Engineer: The target is dephospho-CoA kinase, or possibly one domain of it. Where does the 66-residue minibinder sit?
Target sequence: MRLIAIVGMPGAGKTEASEFLVKKGFQFIRLGQLTLDEVKKRGLKPTEENERPIRESIRREHGMDAFATLNFPKIDKLIKKGDVVIDGLYSWEEYLAFKKKYPGITVVAIYASPKTRYERLGNRQWDKKKDPKMKNRSYTKEEAASRDRAQLENLHSGPPIAMADFTIVNECSLRDLQKTIEEILKMVG
Starting binder sequence: MEVEGEFKTAQGTLKIEMDDKSLRAYLVDNGEETLLMESPLTKEEAESLRDKFRENRDRYKQVFAR

Co-folded model of the target and the binder:
């Protein structure tokens, strides 16, 4: 059983990596789904402006590692069934909580230059049916840069990316990314 | 800024630098630097992260550049 968390900046390749793992039989969990569900319940668009107050309320009530600890019961059930890939690990406190609870967790960081990431975000083919929350819609350069700042400044996402167990610099093809993930899977016991 | 990690790959060297306020990751290939990420840090994050880098100074990290 393998527990893998994918971290990285928007447009770096996290979605592609997690989808590949799911195709290989990994179960999927998004830590921030609680926030997204509440935004949807309130009839709001899934924007940083709407998500941030809810996320901050959760952290104020449950701690800076809340999105890790509140998901532990669900993760415990999933890992009994097989392999699990985690999306939405951001803060340093979350990283530390995961490493303490699951010493065998593997954190994989995916990097790409801002130029590459913004080109990818600007060229996305958005499909409302596959992505009803608009998380993968096309972005302007200014919107992509604003999303970077929000992730780094509001979610404190830098430290886990820098402290990952495996790091991918993803400047090439989807096939190259998938091949690299297969190499990493062979190393994760 | 101090270099906290250097990781050689077939495509260049991944460098991680930080001080009390910021964290940078960049790739150096044939003298050319590409900034991959620059992040603000709180003082608490910086202290904790620096300690973790120093605890892992001799540990191999796996970097795949394509």
């Amino acid at each position: 059983m393998r527990l893998i968390a994918i971290v990285g900046m928007p447009g770096a390749g996290k979605t592609e990596a997690s989808e590949f793992l799911v195709k290989k039989g990994f179960q999927f969990i998004r830590l921030g789904q609680l926030t997204l569900d509440e935004v949807k319940k309130r009839g709001l668009k899934p924007t940083e402006e709407n998500e941030r107050p809810i996320r901050e309320s959760i952290r104020r009530e449950h701690g800076m590692d809340a999105f890790a600890t509140l998901n532990f019961p669900k993760i415990d059930k999933l890992i009994k069934k097989g392999d699990v890939v985690i999306d939405g690990l951001y803060s340093w406190e979350e990283y530390l909580a995961f490493k303490k609870k699951y010493p065998g967790i593997t954190v994989v960081a995916i990097y790409a230059s801002p130029k590459t990431r913004y080109e990818r975000l600007g060229n996305r083919q958005w499909d409302k049916k596959k992505d009803p929350k608009m998380k993968n819609r096309s972005y302007t350069k200014e919107e992509a840069a604003s999303r970077d700042r929000a992730q780094l400044e509001n979610l404190h996402s830098g430290p886990p990316i820098a402290m990952a167990d495996f790091t991918i610099v993803n400047e090439c093809s989807l096939r190259d990314l998938q091949k690299t993930i297969e190499e990493i899977l062979k190393m994760v016991g | 800024m101090e270099v906290e990690g250097e990781f050689k790959t077939a495509q260049g060297t991944l460098k991680i630098e930080m001080d009390d306020k910021s964290l940078r990751a960049y790739l150096v290939d044939n003298g050319e630097e590409t900034l991959l990420m620059e992040s603000p840090l709180t003082k608490e994050e910086a202290e904790s992260l620096r300690d973790k880098f120093r605890e892992n100074r001799d540990r191999y990290k796996q970097v795949f550049a394509r």

Analyst: It covers a target strand around Thr167 and the neighboring helices, which carry Trp92, Pro159, Met163 and Ile184. All structures and effects here are computed, and binding has not been measured.

Engineer: The first trial edits the binder with p.Leu23Gln/p.Leu36Tyr/p.Asn56Asp. Leu23 rests on target Gly158, Pro159 and Ala162, Leu36 on Tyr111 and Ser113, and Asn56 on Met163. What happens?

Analyst: Computed binding drops sharply, leaving no reliable pose. Polar or charged groups may suit these nonpolar contacts poorly, and tyrosine may crowd the site, but the effects can't be separated.

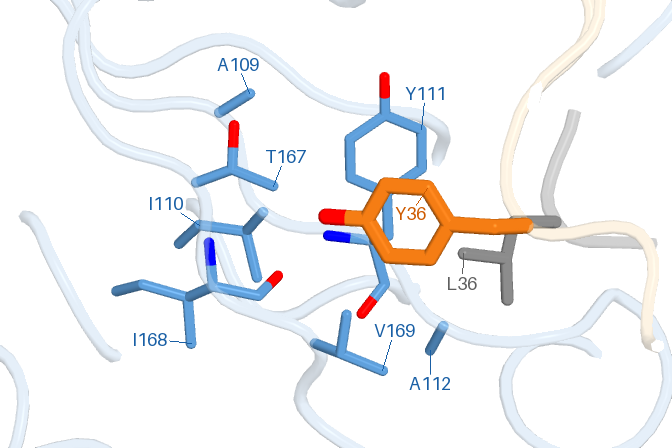
Binder p.Leu36Tyr is overlaid on the earlier pose near target Tyr111 and Val169, with the old side chain gray, the new one orange and target residues blue. The close-ups each come from a single predicted structure, whose polar contacts are dashed; the description keeps to bonds found in a majority of the models.

Engineer: Next is p.Leu14Phe/p.Glu38Asp/p.Arg59His. Strand residue Leu14 touches target Thr167, Glu38 grazes Leu152, and Arg59 has no lasting contact.

Analyst: This is expected to help, and it becomes the current lead. Phe14 reaches target Tyr111 and Val169 as well as Thr167, while the other two edits add no contacts. The broader ring is the likeliest cause, though it isn't tested alone.

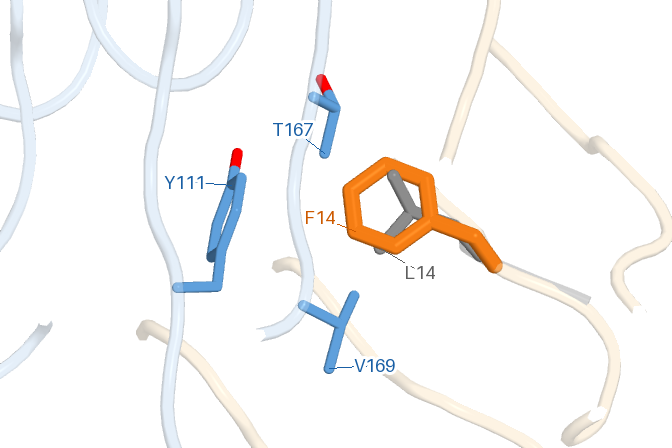
Binder p.Leu14Phe is shown with target Tyr111, Thr167 and Val169.

Engineer: What about p.Leu23Phe/p.Leu35Ile/p.Thr42Ile? Leu23 lies on the target's Pro159 patch, Leu35 skims Ser113 and Pro114, and loop residue Thr42 brushes His156.

Analyst: They are expected to hurt badly, and the binder can't be placed with confidence. A ring may be too bulky at position 23, although either isoleucine could be responsible.

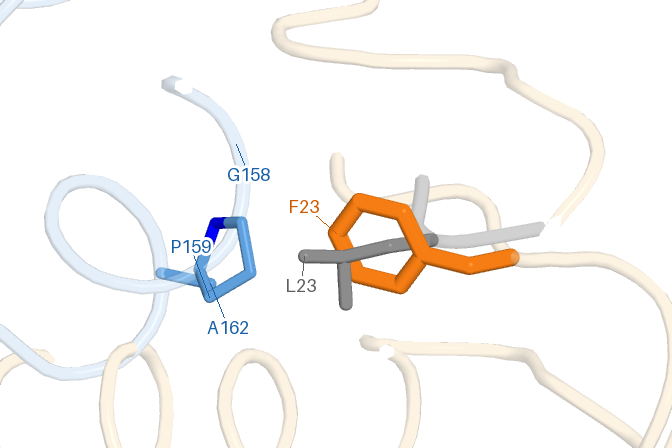
Binder p.Leu23Phe is overlaid on the earlier pose beside target Gly158, Pro159 and Ala162.

Engineer: Then comes p.Glu45Tyr/p.Tyr60Lys. Helix residue Glu45 sits near the target's likewise negative Glu93, and loop residue Tyr60 just reaches Asp165.

Analyst: Computed binding goes up, so both edits enter the current lead. Tyr45 lies against target Trp92, Glu93 and His156 and hydrogen-bonds to Glu93, while Lys60 stays marginal. Trading repulsion for aromatic packing and a hydrogen bond probably explains the gain.

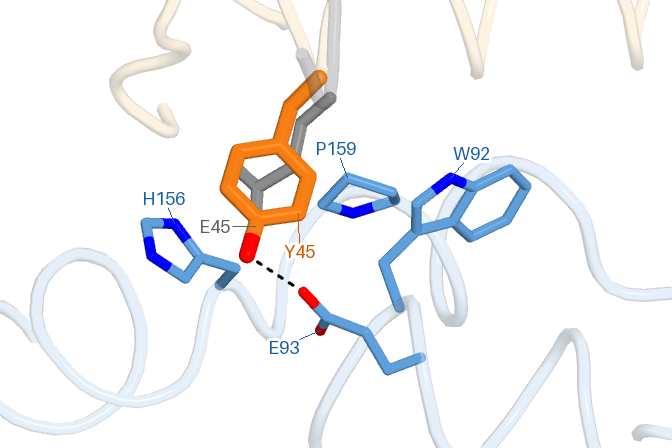
Binder p.Glu45Tyr is shown with target Trp92, Glu93, His156 and Pro159.

Engineer: And p.Glu55Ile/p.Val63Ile? Glu55, in the helix, has no regular partner, and Val63, in the last strand, touches target Thr167.

Analyst: Computed binding falls steeply, with no dependable pose. The contacts don't explain it, though isoleucine at 55 might suit an exposed helix position poorly.

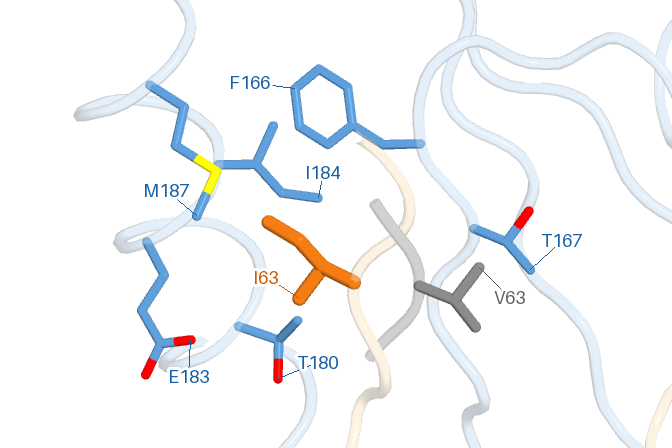
Binder p.Val63Ile is shown with target Phe166, Thr167, Ile184 and Met187.

Engineer: How does p.Leu35Ile/p.Ser39Gly fare? Both positions are on a binder strand, with Leu35 skimming target Ser113 and Pro114 and Ser39 skimming Leu152 and Gly158.

Analyst: The pair is expected to hurt greatly, and no convincing pose emerges. Glycine could loosen the strand. However, p.Leu35Ile also appears in an earlier failed trial, so it is suspect too.

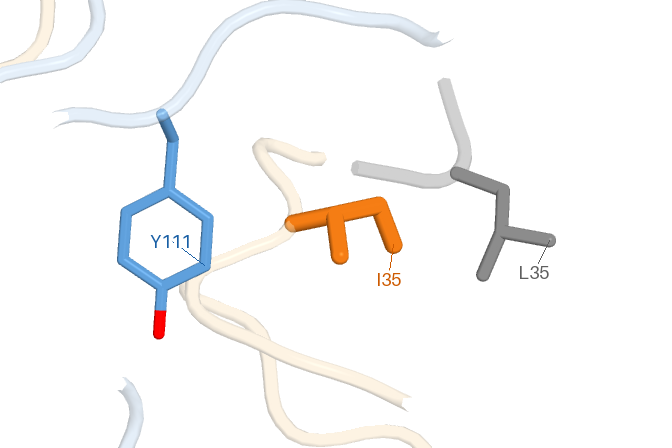
Binder p.Leu35Ile is overlaid on the earlier pose near target Tyr111.

Engineer: Take p.Ser48Glu/p.Leu49Met/p.His59Lys, all in the helix. Ser48 touches and hydrogen-bonds to target Trp92, Leu49 nestles against Trp92, Pro159 and Met163, and His59 has no steady partner.

Analyst: Computed binding is about level, and the current lead stays. Glu48 and Met49 keep the same partners, and Lys59 gains none. The replacements seem to do the same jobs, hydrogen bonding at 48 and nonpolar packing at 49.

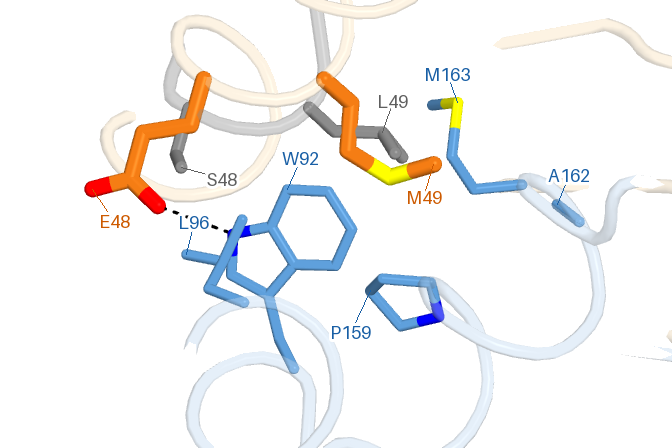
Binder p.Ser48Glu/p.Leu49Met is shown with target Trp92, Pro159 and Met163.

Engineer: Now p.Lys60Gly/p.Ala65Val, both in loops. Lys60 grazes target Asp165, and Ala65 touches Val169.

Analyst: Computed binding hardly moves, so neither is kept. Gly60 loses its faint contact, and Val65 still meets target Val169. Extra backbone hydrogen bonds appear nearby while binder Lys61 loses its bond to target Thr167, so the changes may offset each other.

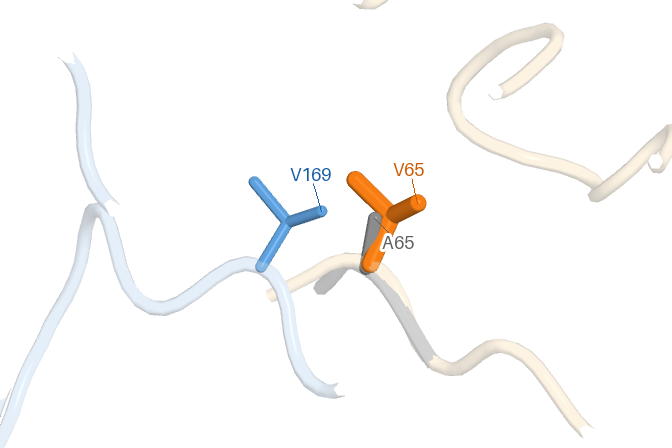
Binder p.Ala65Val is shown with target Val169.

Engineer: What of p.Leu36Met/p.Tyr45Ser? Leu36 covers target Tyr111, Ser113 and Val169, and Tyr45 holds Trp92, Glu93 and His156.

Analyst: Computed binding goes down. Met36 trades target Val169 for Ala112, while Ser45 only brushes Trp92 and lacks the hydrogen bond to Glu93. Losing the ring's reach is the more plausible cause.

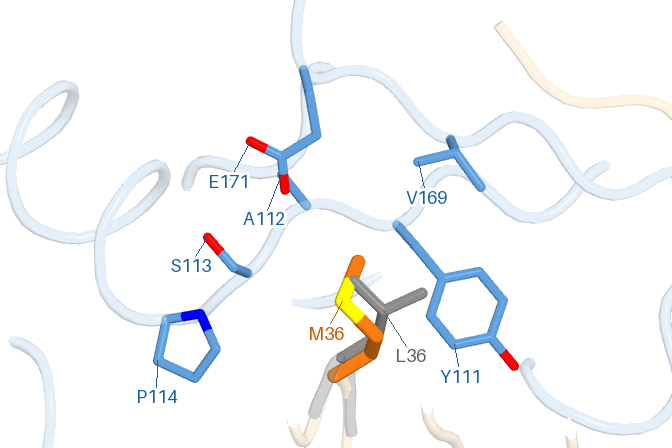
Binder p.Leu36Met is shown with target Tyr111, Ala112, Ser113 and Val169.

Engineer: Consider p.Met37Asp/p.Arg66His. Met37 sits against target Tyr111, Gly158 and Ile161. Terminal Arg66 touches Asp176, hydrogen-bonds to Thr180 and forms a salt bridge with Glu183.

Analyst: A large drop in computed binding follows, without a trustworthy pose. Aspartate would put a charge into a nonpolar patch, and the shorter, mostly neutral histidine is unlikely to keep the salt bridge. Either could matter.

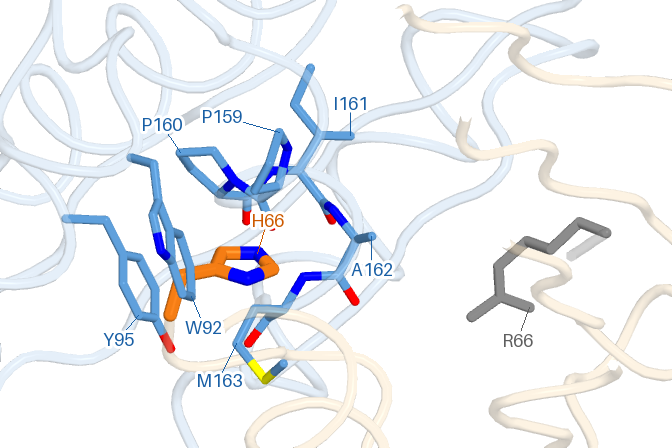
Binder p.Arg66His is overlaid on the earlier pose, with target Trp92, Tyr95 and Pro159 to Met163 drawn.

Engineer: And p.Ile16Val/p.Leu49Arg? Strand residue Ile16 touches target Ala162, and Leu49 lies among Trp92, Pro159 and Met163.

Analyst: These are expected to hurt severely, and the pose becomes uncertain. Since position 49 accepts methionine as well as leucine, burying arginine's charge is a likely problem. The shorter valine may also leave a gap.

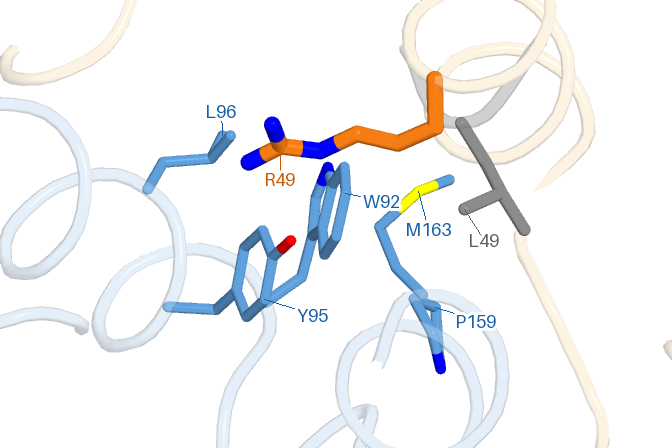
Binder p.Leu49Arg is overlaid on the earlier pose beside target Trp92, Pro159 and Met163.

Engineer: Next, p.Asp29Lys/p.Gln62Val/p.Val63Ile. Asp29 has no stable contact. Gln62 touches target Phe166 and Met187 and pairs its backbone with Thr167, which Val63 also touches.

Analyst: Computed binding rises, and this becomes the current lead. Lys29 remains unengaged, but the last strand appears to slide by one residue. Val62 now rests on target Thr167, while Ile63 pairs its backbone with Thr167 and Val169 and meets Thr180 and Ile184. Binder Asn56 and Lys60 also gain hydrogen bonds to the target backbone around Met163.

Valine and isoleucine favor strands, which may support this alignment. Because p.Val63Ile fares poorly alongside p.Glu55Ile, its value seems to depend on the accompanying edits.

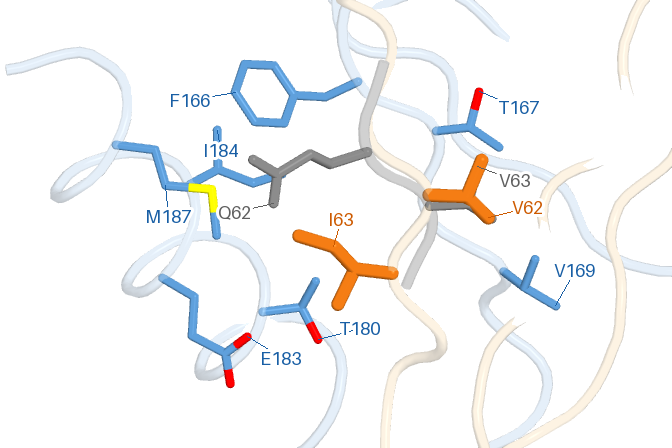
Binder p.Gln62Val/p.Val63Ile is shown with target Thr167, Val169, Thr180 and Ile184.

Engineer: What does p.Leu35Met/p.Lys52Thr/p.Ala65Lys do? Leu35 grazes target Pro114, and helix residue Lys52 lies across Trp92 and Met163. Ala65 now pairs its backbone with Val169 and touches Asp176.

Analyst: It sends computed binding far down. Met35 remains peripheral and Thr52 keeps its partners, but Lys65 no longer pairs with target Val169, and binder Asn56 loses its hold on Met163 and Ala164. The strand end may be fraying, and threonine may weaken the helix.

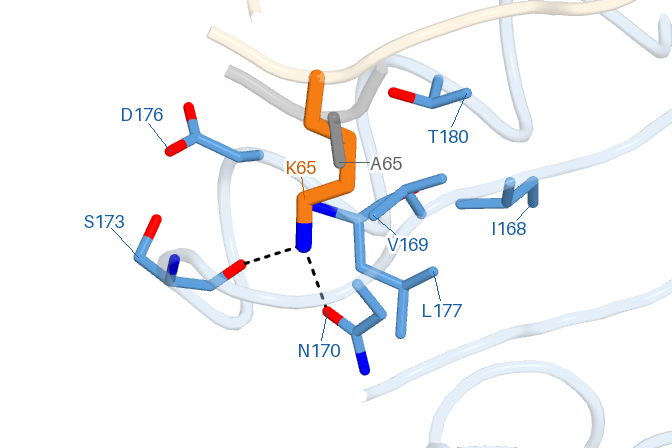
Binder p.Ala65Lys is shown with target Val169, Asp176 and Thr180.

Engineer: How about p.Tyr45Asp/p.Lys52Leu/p.Phe53Gln? Along the helix, Tyr45 meets target Trp92, Glu93 and His156, Lys52 meets Trp92 and Met163, and Phe53 meets Ala162 and Met163.

Analyst: The set is expected to hurt a great deal. Asp45 touches target Trp92 and Pro159 but puts a negative charge near Glu93. Leu52 keeps only Trp92, Gln53 disengages, and binder Asn56 lets go too. Repulsion and the uncovering of target Met163 probably both contribute.

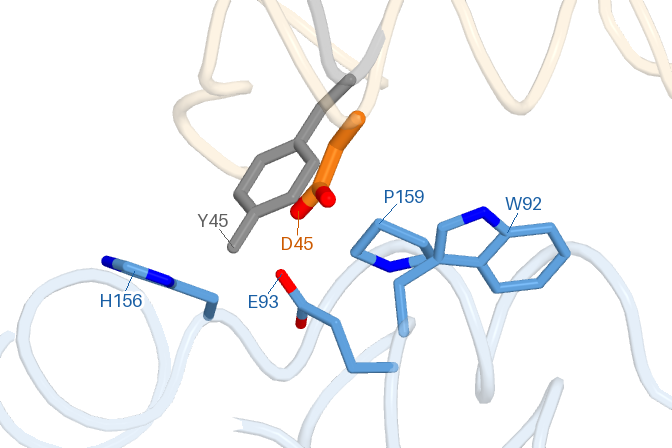
Binder p.Tyr45Asp is shown with target Trp92, Glu93, His156 and Pro159.

Engineer: Then p.Tyr45Leu/p.Ser48Val. Both old residues touch target Trp92, with Tyr45 hydrogen-bonding to Glu93 and Ser48 to Trp92 itself.

Analyst: Computed binding declines heavily. Leu45 touches target Trp92 and Pro159, and Val48 touches Trp92, but both hydrogen bonds vanish, and binder Asn56 comes off Met163. Nonpolar packing alone appears insufficient here.

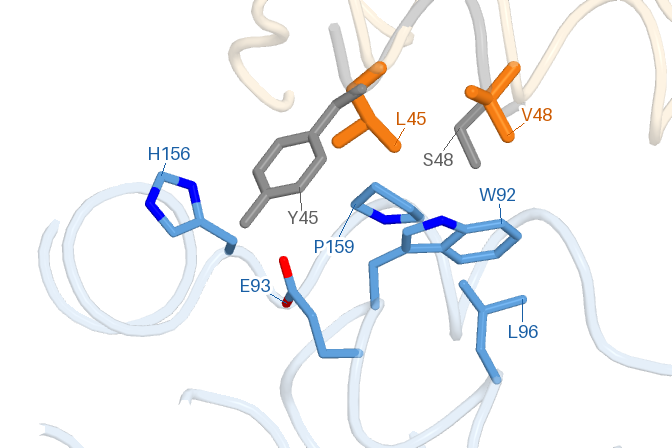
Binder p.Tyr45Leu/p.Ser48Val is shown with target Trp92, Glu93, His156 and Pro159.

Engineer: And p.Lys52Glu/p.Phe53Lys? Both old residues lean on target Met163, with Lys52 also on Trp92 and Phe53 on Ala162.

Analyst: They are expected to hurt markedly, leaving no credible pose. Replacing the ring with a charged side chain probably spoils the nonpolar fit, and glutamate offers less hydrocarbon than lysine to lay against target Trp92.

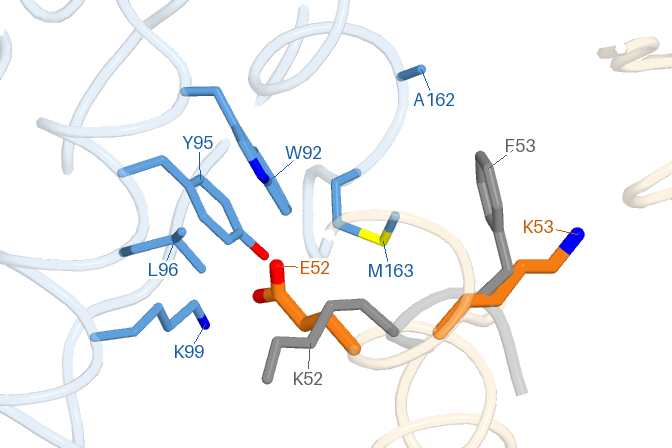
Binder p.Lys52Glu/p.Phe53Lys is overlaid on the earlier pose near target Trp92, Ala162 and Met163.

Engineer: What about p.Ser39Phe/p.Tyr45Glu/p.Lys61Phe? Ser39 skims target Leu152, Gly158 and Pro159, and Tyr45 holds Trp92, Glu93 and His156. Lys61 pairs its backbone with Asp165 and Thr167 and touches Phe166 and Met187.

Analyst: Computed binding goes down a long way, and the pose shifts. Phe39 presses on target Leu152 and Gly158, Glu45 touches Pro159 and hydrogen-bonds to His156, and Phe61 moves to Met163 without the backbone pairing. Binder Ile16 and Leu23 lose contacts, so the new rings may be displacing the binder.

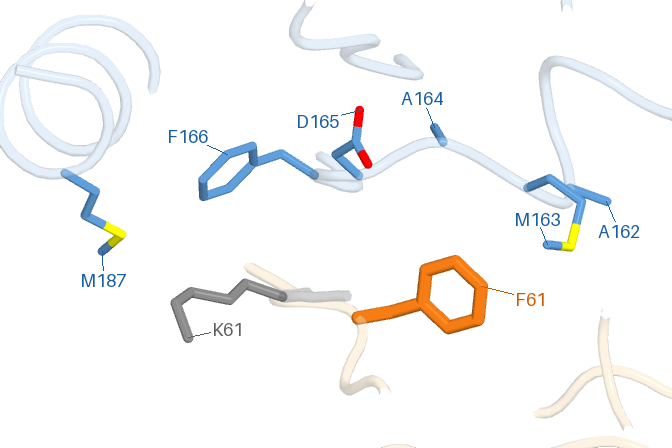
Binder p.Lys61Phe is shown with target Met163, Asp165, Phe166 and Met187.

Engineer: Which design comes out best overall?

Analyst: The one carrying p.Leu14Phe/p.Asp29Lys/p.Glu38Asp/p.Glu45Tyr/p.Arg59His/p.Tyr60Lys/p.Gln62Val/p.Val63Ile. Its computed binding is far above the starting design's, and its interface is predicted with confidence.
Final binder sequence: MEVEGEFKTAQGTFKIEMDDKSLRAYLVKNGEETLLMDSPLTKEYAESLRDKFRENRDHKKVIFAR

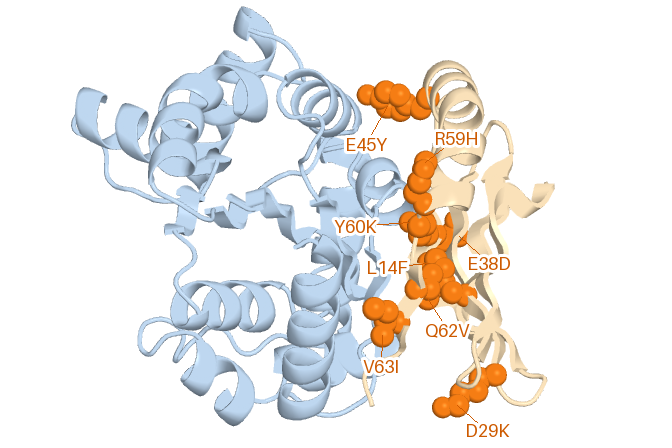
The final complex has the target in pale blue and the binder in pale orange, with side chains that differ from the start as orange spheres.

Engineer: So what does this target want from a binder?

Analyst: No edit is tested alone, but the predictions favor three features. One is a binder strand paired with target Asp165, Thr167 and Val169 through Lys61, Ile63 and Ala65, with branched nonpolar side chains at 62 and 63.

Another is nonpolar cover from the binder's sheet. Phe14 and Leu36 meet target Tyr111, while Ile16, Leu23 and Met37 cover the stretch from Gly158 to Ala162.

The third is a helix spanning target Trp92 and Met163. It favors tyrosine at binder position 45 to hydrogen-bond with target Glu93, a hydrogen-bonding side chain at 48, leucine or methionine at 49, and Lys52, Phe53 and Asn56 against target Met163.

The predictions disfavor designs with charge at binder positions 37, 49 or 53, an acid at 45, extra bulk at 23 or 39, or broken backbone pairing along the last strand.